# A minibinder against a mosquito PID domain

The starting design is a 68-residue minibinder with three helices, the first two joined by a short loop. It has no well-defined seat on its target, a PID domain-containing protein from mosquitoes (Culicidae).

Target sequence: MALRLRKDVQKASYYVWFLGAQEAKGLRGSRVLLPVIPRLIERSKEHEPLKVTLQISHKGLKIIQGSAKHFIPHGAITCSVQTEDIVACILLLYNPATKCPLHVHAYRCDSEATAQALHEQLQILINRAENQKRFAELETRACEPGQIKPRDEIC

Starting binder: SEEERLERALAAPYAGILPSPAQADRRIAAIAAAAGGGDAEERRRRLRRRYEEMRREQQRRYDREEAQ

Co-folded model of the target and the binder:
Amino acid sequence: MALRLRKDVQKASYYVWFLGAQEAKGLRGSRVLLPVIPRLIERSKEHEPLKVTLQISHKGLKIIQGSAKHFIPHGAITCSVQTEDIVACILLLYNPATKCPLHVHAYRCDSEATAQALHEQLQILINRAENQKRFAELETRACEPGQIKPRDEIC
Amino acid sequence: SEEERLERALAAPYAGILPSPAQADRRIAAIAAAAGGGDAEERRRRLRRRYEEMRREQQRRYDREEAQ
């Protein structure tokens, strides 16, 4: 078995349950993502999860639901975490209904192994040098004088 | 407005990834029925048009970004 630590994404499809999305309170950091996961699990009891196919490639993340498709460029995925069979990530995805540019998505996979594989592919995109530089620049702007809040400066 | 309520019911929980037509129809019916006064069937038609617009907007964004 080879340990894959390469920066190359392998094109793959993941059949998952999209538990829902919530406005993100920061660009990066497990402290932004982890508290949201239990909230989205609870909401999924009232808002039926959507069965979706995730396709990861060097360009980014494609989210497919029936004939509907949505695309997230690779530089718009800022963070991901895995908890058991759930992967959560932060996306620079504008939602016209809430007018918020940043959302947490949570996906329930069919196993912890599938969640680990999905998370590792997302991490390849997240850890590209060009993306890390962009994320750091965005965080620096958020920390400018007059906009700095202690809780907003750590990712 | 009923259109704003529809957008929040269908898009906000999923960050603009829209439910299937069947799920959307259930939400459209509920919103149209809850509104006071007026023609409920006209409200349903208007809300269905808004849902279809939202789907087309998402597809156009996908097509544009996929081409890059």

Every structure described here, and every rise, fall or tie in binding, is a computed estimate rather than a measurement. Each candidate is built on and compared with the template, the best design up to that point.

## R to M at position 55

Scored against the target, R to M at position 55 gives no real change in predicted affinity. The replacement removes a positive charge from helix 3, but the binder is not reliably placed with either side chain, so there are no contacts to interpret. The starting design remains the template.

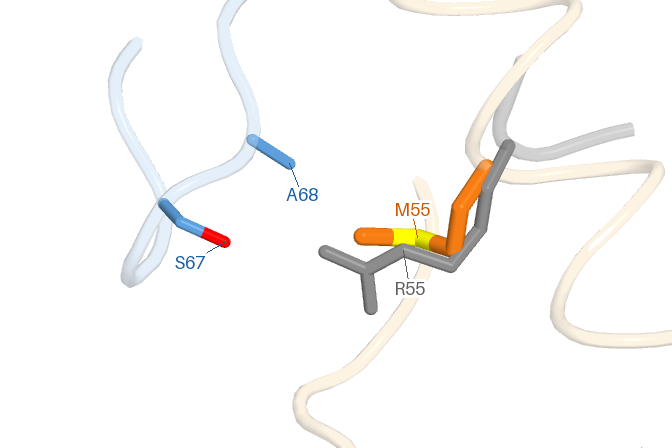
R to M at position 55 near target S67 and A68, with the old side chain in gray, the new one in orange and target residues in blue. The close-ups each come from a single predicted structure, whose polar contacts are dashed; the discussion ignores those that don't recur across predictions.

## I to M at position 17, Q to L at 23 and R to M at 26

In this model, I to M at position 17, Q to L at 23 and R to M at 26 appear to leave the binder worse at binding. One replacement is in the loop, and the others make polar positions on helix 2 greasy. The placement stays uncertain, and no single change can be blamed. All three are dropped.

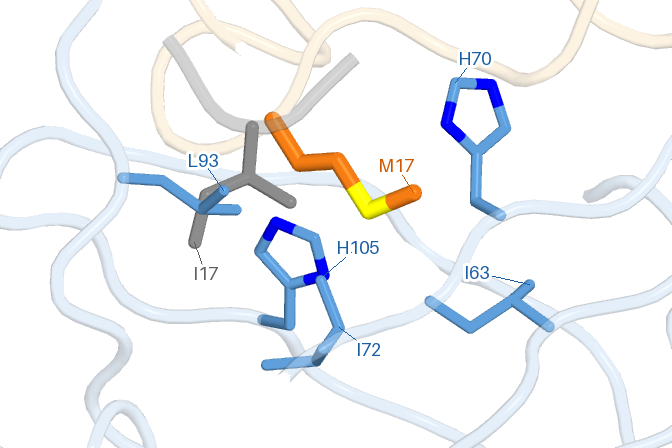
I to M at position 17, with the old binder laid onto the new pose, beside target I63, H70, I72, L93 and H105.

## E to D at position 7, A to I at 11 and Q to K at 68

Per the model, E to D at position 7, A to I at 11 and Q to K at 68 probably leave affinity about where it was. Shortening an acid and enlarging an alanine on helix 1, with a lysine at the C-terminus, still produces no settled complex. The template stands.

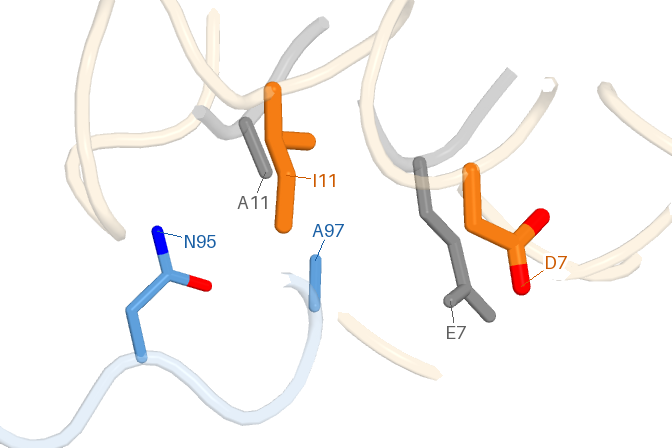
A to I at position 11 and E to D at 7, with target N95 and A97.

## L to E at position 18 and Y to N at 62

With L to E at position 18 and Y to N at 62, the binder is predicted to bind less avidly. The loop and helix 3 each give up a large side chain capable of burial. That may be the cost, though there is no dependable pose to check it against. Neither is kept.

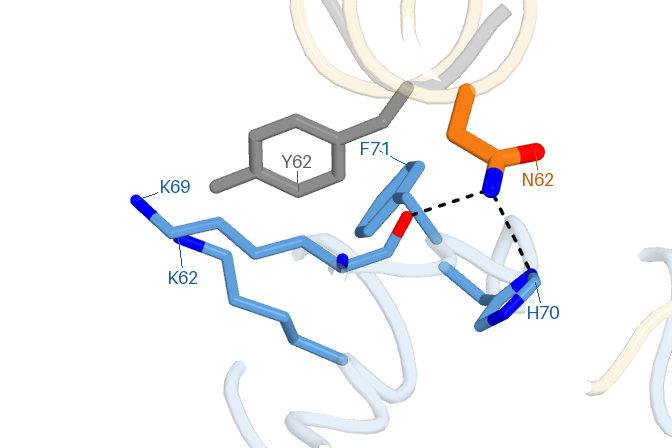
Y to N at position 62, with target K62, K69, H70 and F71.

## A to L at position 15

A to L at position 15 comes out probably looser than the template in the prediction. It adds bulk at the start of the loop. Neither version docks convincingly, so contacts cannot explain the loss, and the leucine is discarded.

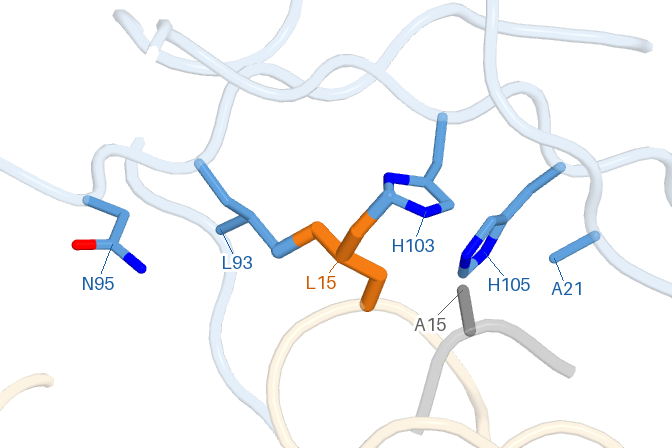
A to L at position 15, with target A21, L93, N95, H103 and H105.

## A to G at position 15 and G to L at 16

Under A to G at position 15 and G to L at 16, computed affinity moves upward. The binder now takes a definite position. Its G15 just grazes target A21, while L16 lies against target L93 and N95 and hydrogen-bonds through its backbone to H70.

I suspect the glycine lets the loop fit closely while the leucine supplies a hydrophobic anchor, but this candidate cannot separate the two. It becomes the template.

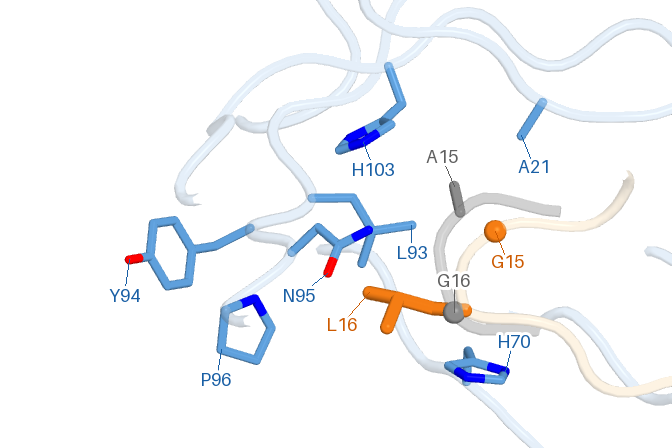
G to L at position 16 and A to G at 15, with target A21, H70, L93, N95 and H103.

## M to L at position 54

M to L at position 54, scored against the target, brings a large gain in predicted affinity. The methionine on helix 3 has no lasting target contact, whereas the leucine rests on A97 in a target loop.

The effect spreads. Binder A11 also meets A97, R8 reaches T98, and the G15 backbone hydrogen-bonds to N95, while binder Y14 lets go of target F18 and E48. The branched, less flexible leucine seems to help seat helices 1 and 3 together against this loop. L54 is carried forward.

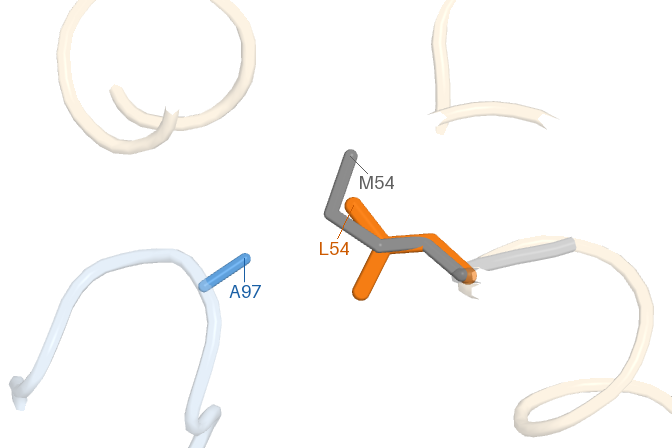
M to L at position 54 beside target A97, with the old binder laid onto the new pose.

## P to F at position 13

In this model, P to F at position 13 appears to make the binder much worse at binding. The proline, near the end of helix 1, forms a main-chain hydrogen bond with target strand residue A21. With phenylalanine the binder has no reliable placement. The proline ring probably holds the backbone in a shape suited to that bond, and the template keeps it.

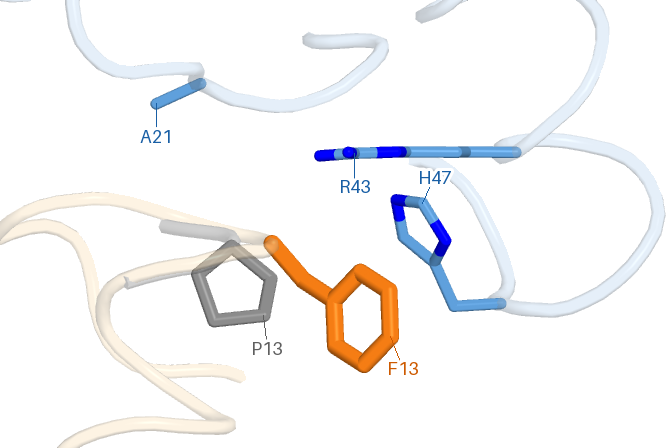
P to F at position 13, with target A21, R43 and H47.

## Y to K at position 62

Per the model, Y to K at position 62 probably lowers affinity sharply. The tyrosine on helix 3 lies against target K62, K69, H70 and F71, and hydrogen-bonds to that K62. With lysine, the defined pose disappears.

A flat ring suits this partly aromatic strand surface, whereas lysine covers less and brings positive charge close to target lysines. Loss of the ring would also fit the earlier candidate carrying asparagine here. Tyrosine stays.

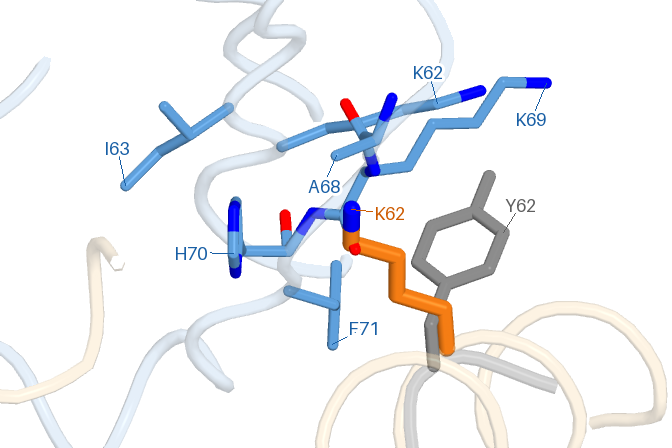
Y to K at position 62, with the variant laid onto the earlier design's pose, beside target K62, K69, H70 and F71.

## R to Q at position 8

With R to Q at position 8, the modelled binder may well bind far less avidly. The long arginine on helix 1 leans on target T98, which the shorter glutamine only brushes. Binder E7 and A11 leave A97, and G15 loses its bond to N95.

Binder Y14 returns to target F18 and E48, and R26 gains a salt bridge to E48. Helix 1 apparently slips off the target loop, and the new contacts do not compensate. The replacement is dropped.

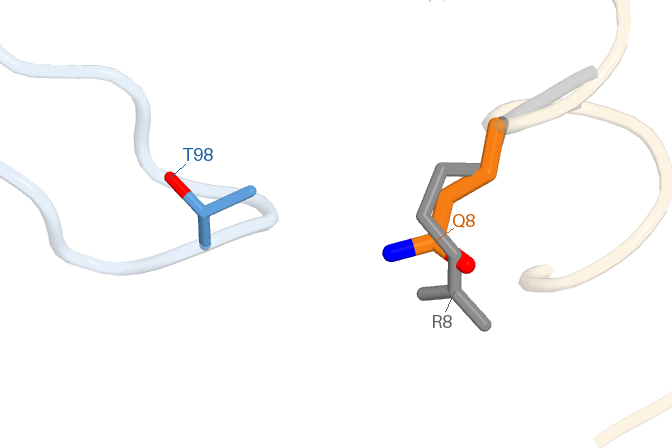
R to Q at position 8 beside target T98, with the old binder laid onto the new pose.

## E to L at position 65

E to L at position 65 is predicted to be tighter than the template. The glutamate near the end of helix 3 touches target F71, and the leucine covers both F71 and P73. A nonpolar side chain is plausibly a better partner for these rings than a carboxylate that prefers water.

Binder E66 also settles against F71 and L16 against H105, although Q68 loses a backbone bond to target K59. This candidate is the new template.

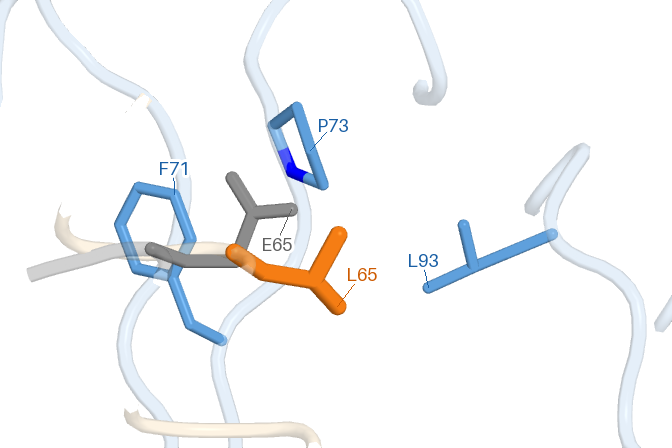
E to L at position 65, with target F71, P73 and L93.

## Y to F at position 14, L to K at 16 and I to V at 17

Under Y to F at position 14, L to K at 16 and I to V at 17, predicted affinity falls steeply. In the template, binder Y14 touches target L50, and I17 meets F18, I63 and H70. L16 nestles among target I72, L91, L93, H103 and H105, with backbone bonds to H70 and H105.

The candidate has no trustworthy pose. A charge in the leucine's largely hydrophobic pocket is my first suspect, but the lost hydroxyl and smaller valine could contribute. None is retained.

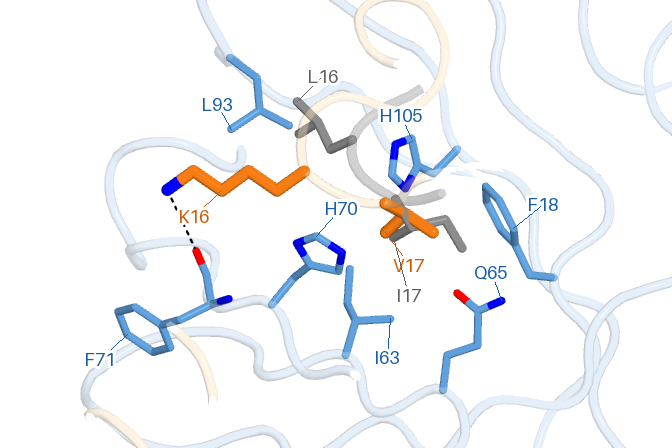
L to K at position 16 and I to V at 17, with target F18, I63, H70, L93 and H105.

## R to L at position 5

Scored against the target, R to L at position 5 shows a large loss in computed affinity. Neither side chain, early in helix 1, holds a steady target contact, so local contacts do not explain it.

The interface shifts nonetheless. Binder A11 leaves A97 and L16 leaves I72 and L91, while A12, P13 and Y14 pick up target R43, H47 and F18, respectively. The effect may run through the binder's own fold. Arginine stays.

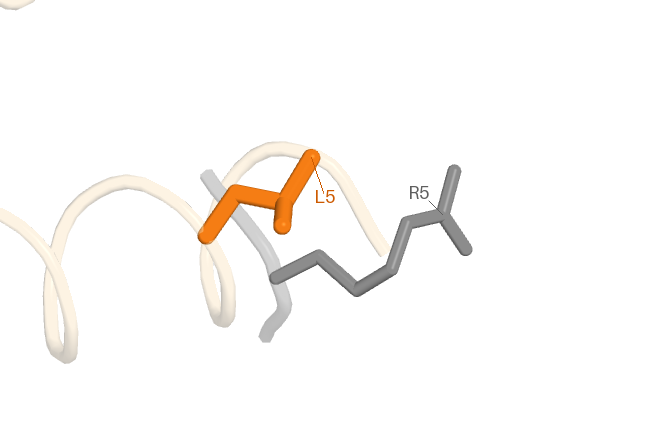
R to L at position 5, with the old binder laid onto the new pose and no target residue close enough to draw.

## A to E at position 9, I to L at 17 and Q to N at 58

In this model, A to E at position 9, I to L at 17 and Q to N at 58 appear to leave the binder better at binding. Position 9 makes no stable target contact before or after. L17 keeps the isoleucine's partners, target F18, I63 and H70, and adds L50.

On helix 3, N58 gives up the glutamine's contact with H70 and its bond to the K69 backbone, but binder Q59 takes over that bond and touches A68. Binder L16 trades I72 for N95, and Y62 loses target K62. Fuller hydrophobic contact at 17 is an attractive explanation, though it is not isolated. All three enter the template.

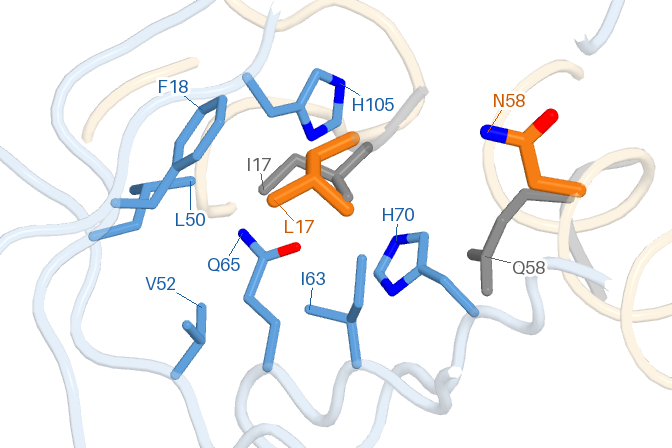
I to L at position 17 and Q to N at 58, with target F18, L50, I63 and H70.

## G to A at position 15

Per the model, G to A at position 15 probably cuts affinity heavily. The alanine touches target H103, but the glycine's backbone bond to N95 is gone. Binder L16 loses L91 and N95, A11 loses A97, and Y14 again turns to F18 and E48.

Even a methyl group seems too much here, for want of either room or backbone freedom, which agrees with the earlier leucine result. Glycine is kept.

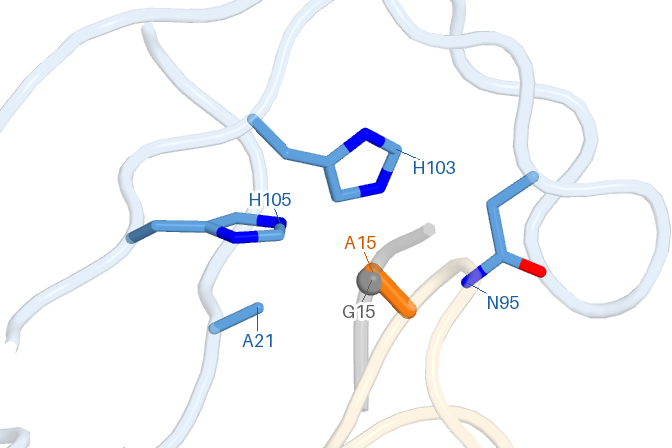
G to A at position 15, with target A21, N95, H103 and H105.

## E to L at position 7 and P to F at 13

With E to L at position 7 and P to F at 13, the binder is expected to bind much less avidly. The glutamate only skims target A97, and the leucine finds no steady partner. F13 lies against target R43 and H47 and bonds to R43 through its backbone, but forfeits the proline's bond to A21.

Binder A11 leaves A97, and Q23 and R26 release E48. Phenylalanine at 13 was also costly alone, so it is the likelier cause. The template is unchanged.

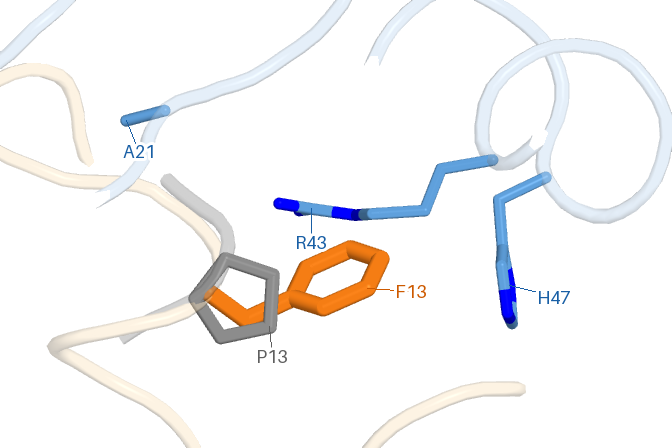
P to F at position 13, with target A21, R43 and H47.

## G to L at position 15 and L to M at 17

G to L at position 15 and L to M at 17 are predicted to be far looser than the template. The G15 bond to target N95 and the L17 contacts with F18, L50, I63 and H70 give way to an unresolved placement. Crowding at 15 could suffice, given the alanine result, so methionine cannot be judged separately. Both are dropped.

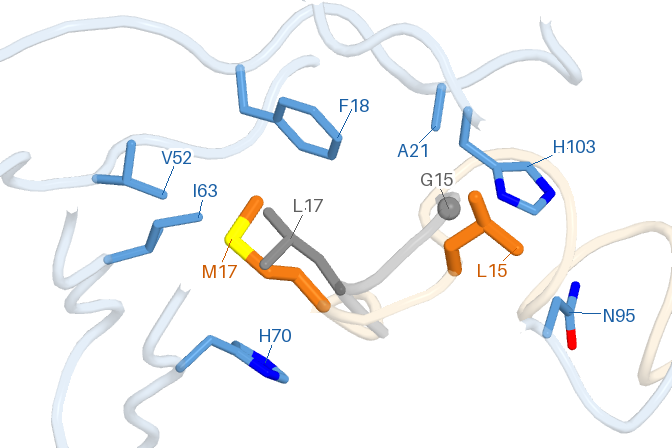
L to M at position 17 and G to L at 15, with target F18, A21, I63, H70, N95 and H103.

## Q to F at position 23

Under Q to F at position 23, modelled affinity moves downward. The glutamine on helix 2 hydrogen-bonds to the backbone of target E48, while the ring lies on L50 instead. Binder R26 loses its salt bridge to E48, Y14 loses L50, and L18 loses its backbone bond to Q65.

New contacts, including binder P19 with L50 and S20 with Q65, apparently do not repay that disruption. Glutamine is retained.

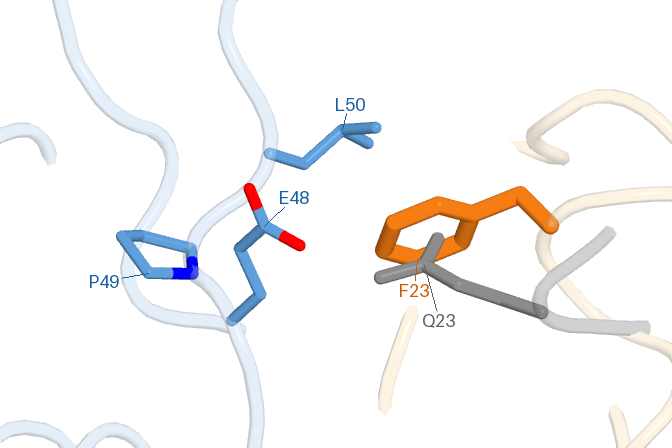
Q to F at position 23, with target E48, P49 and L50.

## The resulting design

The best design is the template that took in E9, L17 and N58, on top of G15, L16, L54 and L65. It is predicted to bind far better than the start, with a confidently placed interface.

Final binder: SEEERLERELAAPYGLLLPSPAQADRRIAAIAAAAGGGDAEERRRRLRRRYEELRRENQRRYDRLEAQ

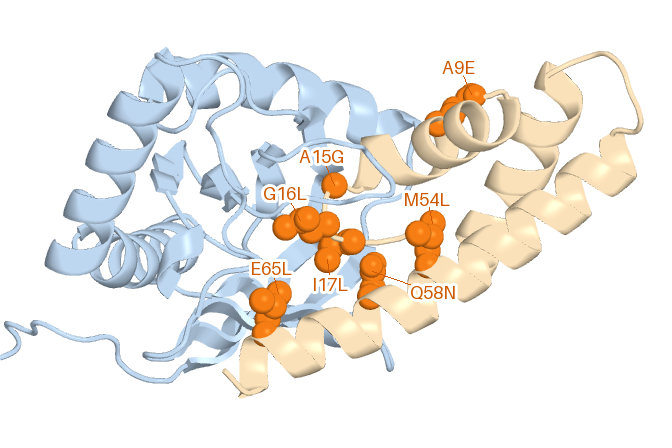
The final complex, with the target in pale blue, the binder in pale orange and side chains that differ from the start as orange spheres.

## What this target wants from a binder

The predictions favor a close-fitting loop against the target's strands. Proline at 13 and glycine at 15 support backbone bonds to target A21 and N95. Leucine at 16 fits among target L91, L93, H103 and H105, and leucine at 17 among F18, L50, I63 and H70, although neither leucine was tested alone.

Around that loop, the predictions favor leucine at 54 and the long arginine at 8, against target A97 and T98. Helix 3 does best with tyrosine at 62, over target H70 and F71, and leucine at 65, which ends up against L93. Helix 2 offers a polar edge, with Q23 and R26 engaging target E48.

They disfavor any side chain at 15, phenylalanine at 13 or 23, lysine at 62, glutamine at 8 and probably charge at 16. Even leucine at 5, away from the interface, is costly. Several weaker candidates gain contacts while pulling helix 1 away from target A97, so a new contact is worth judging by what it displaces.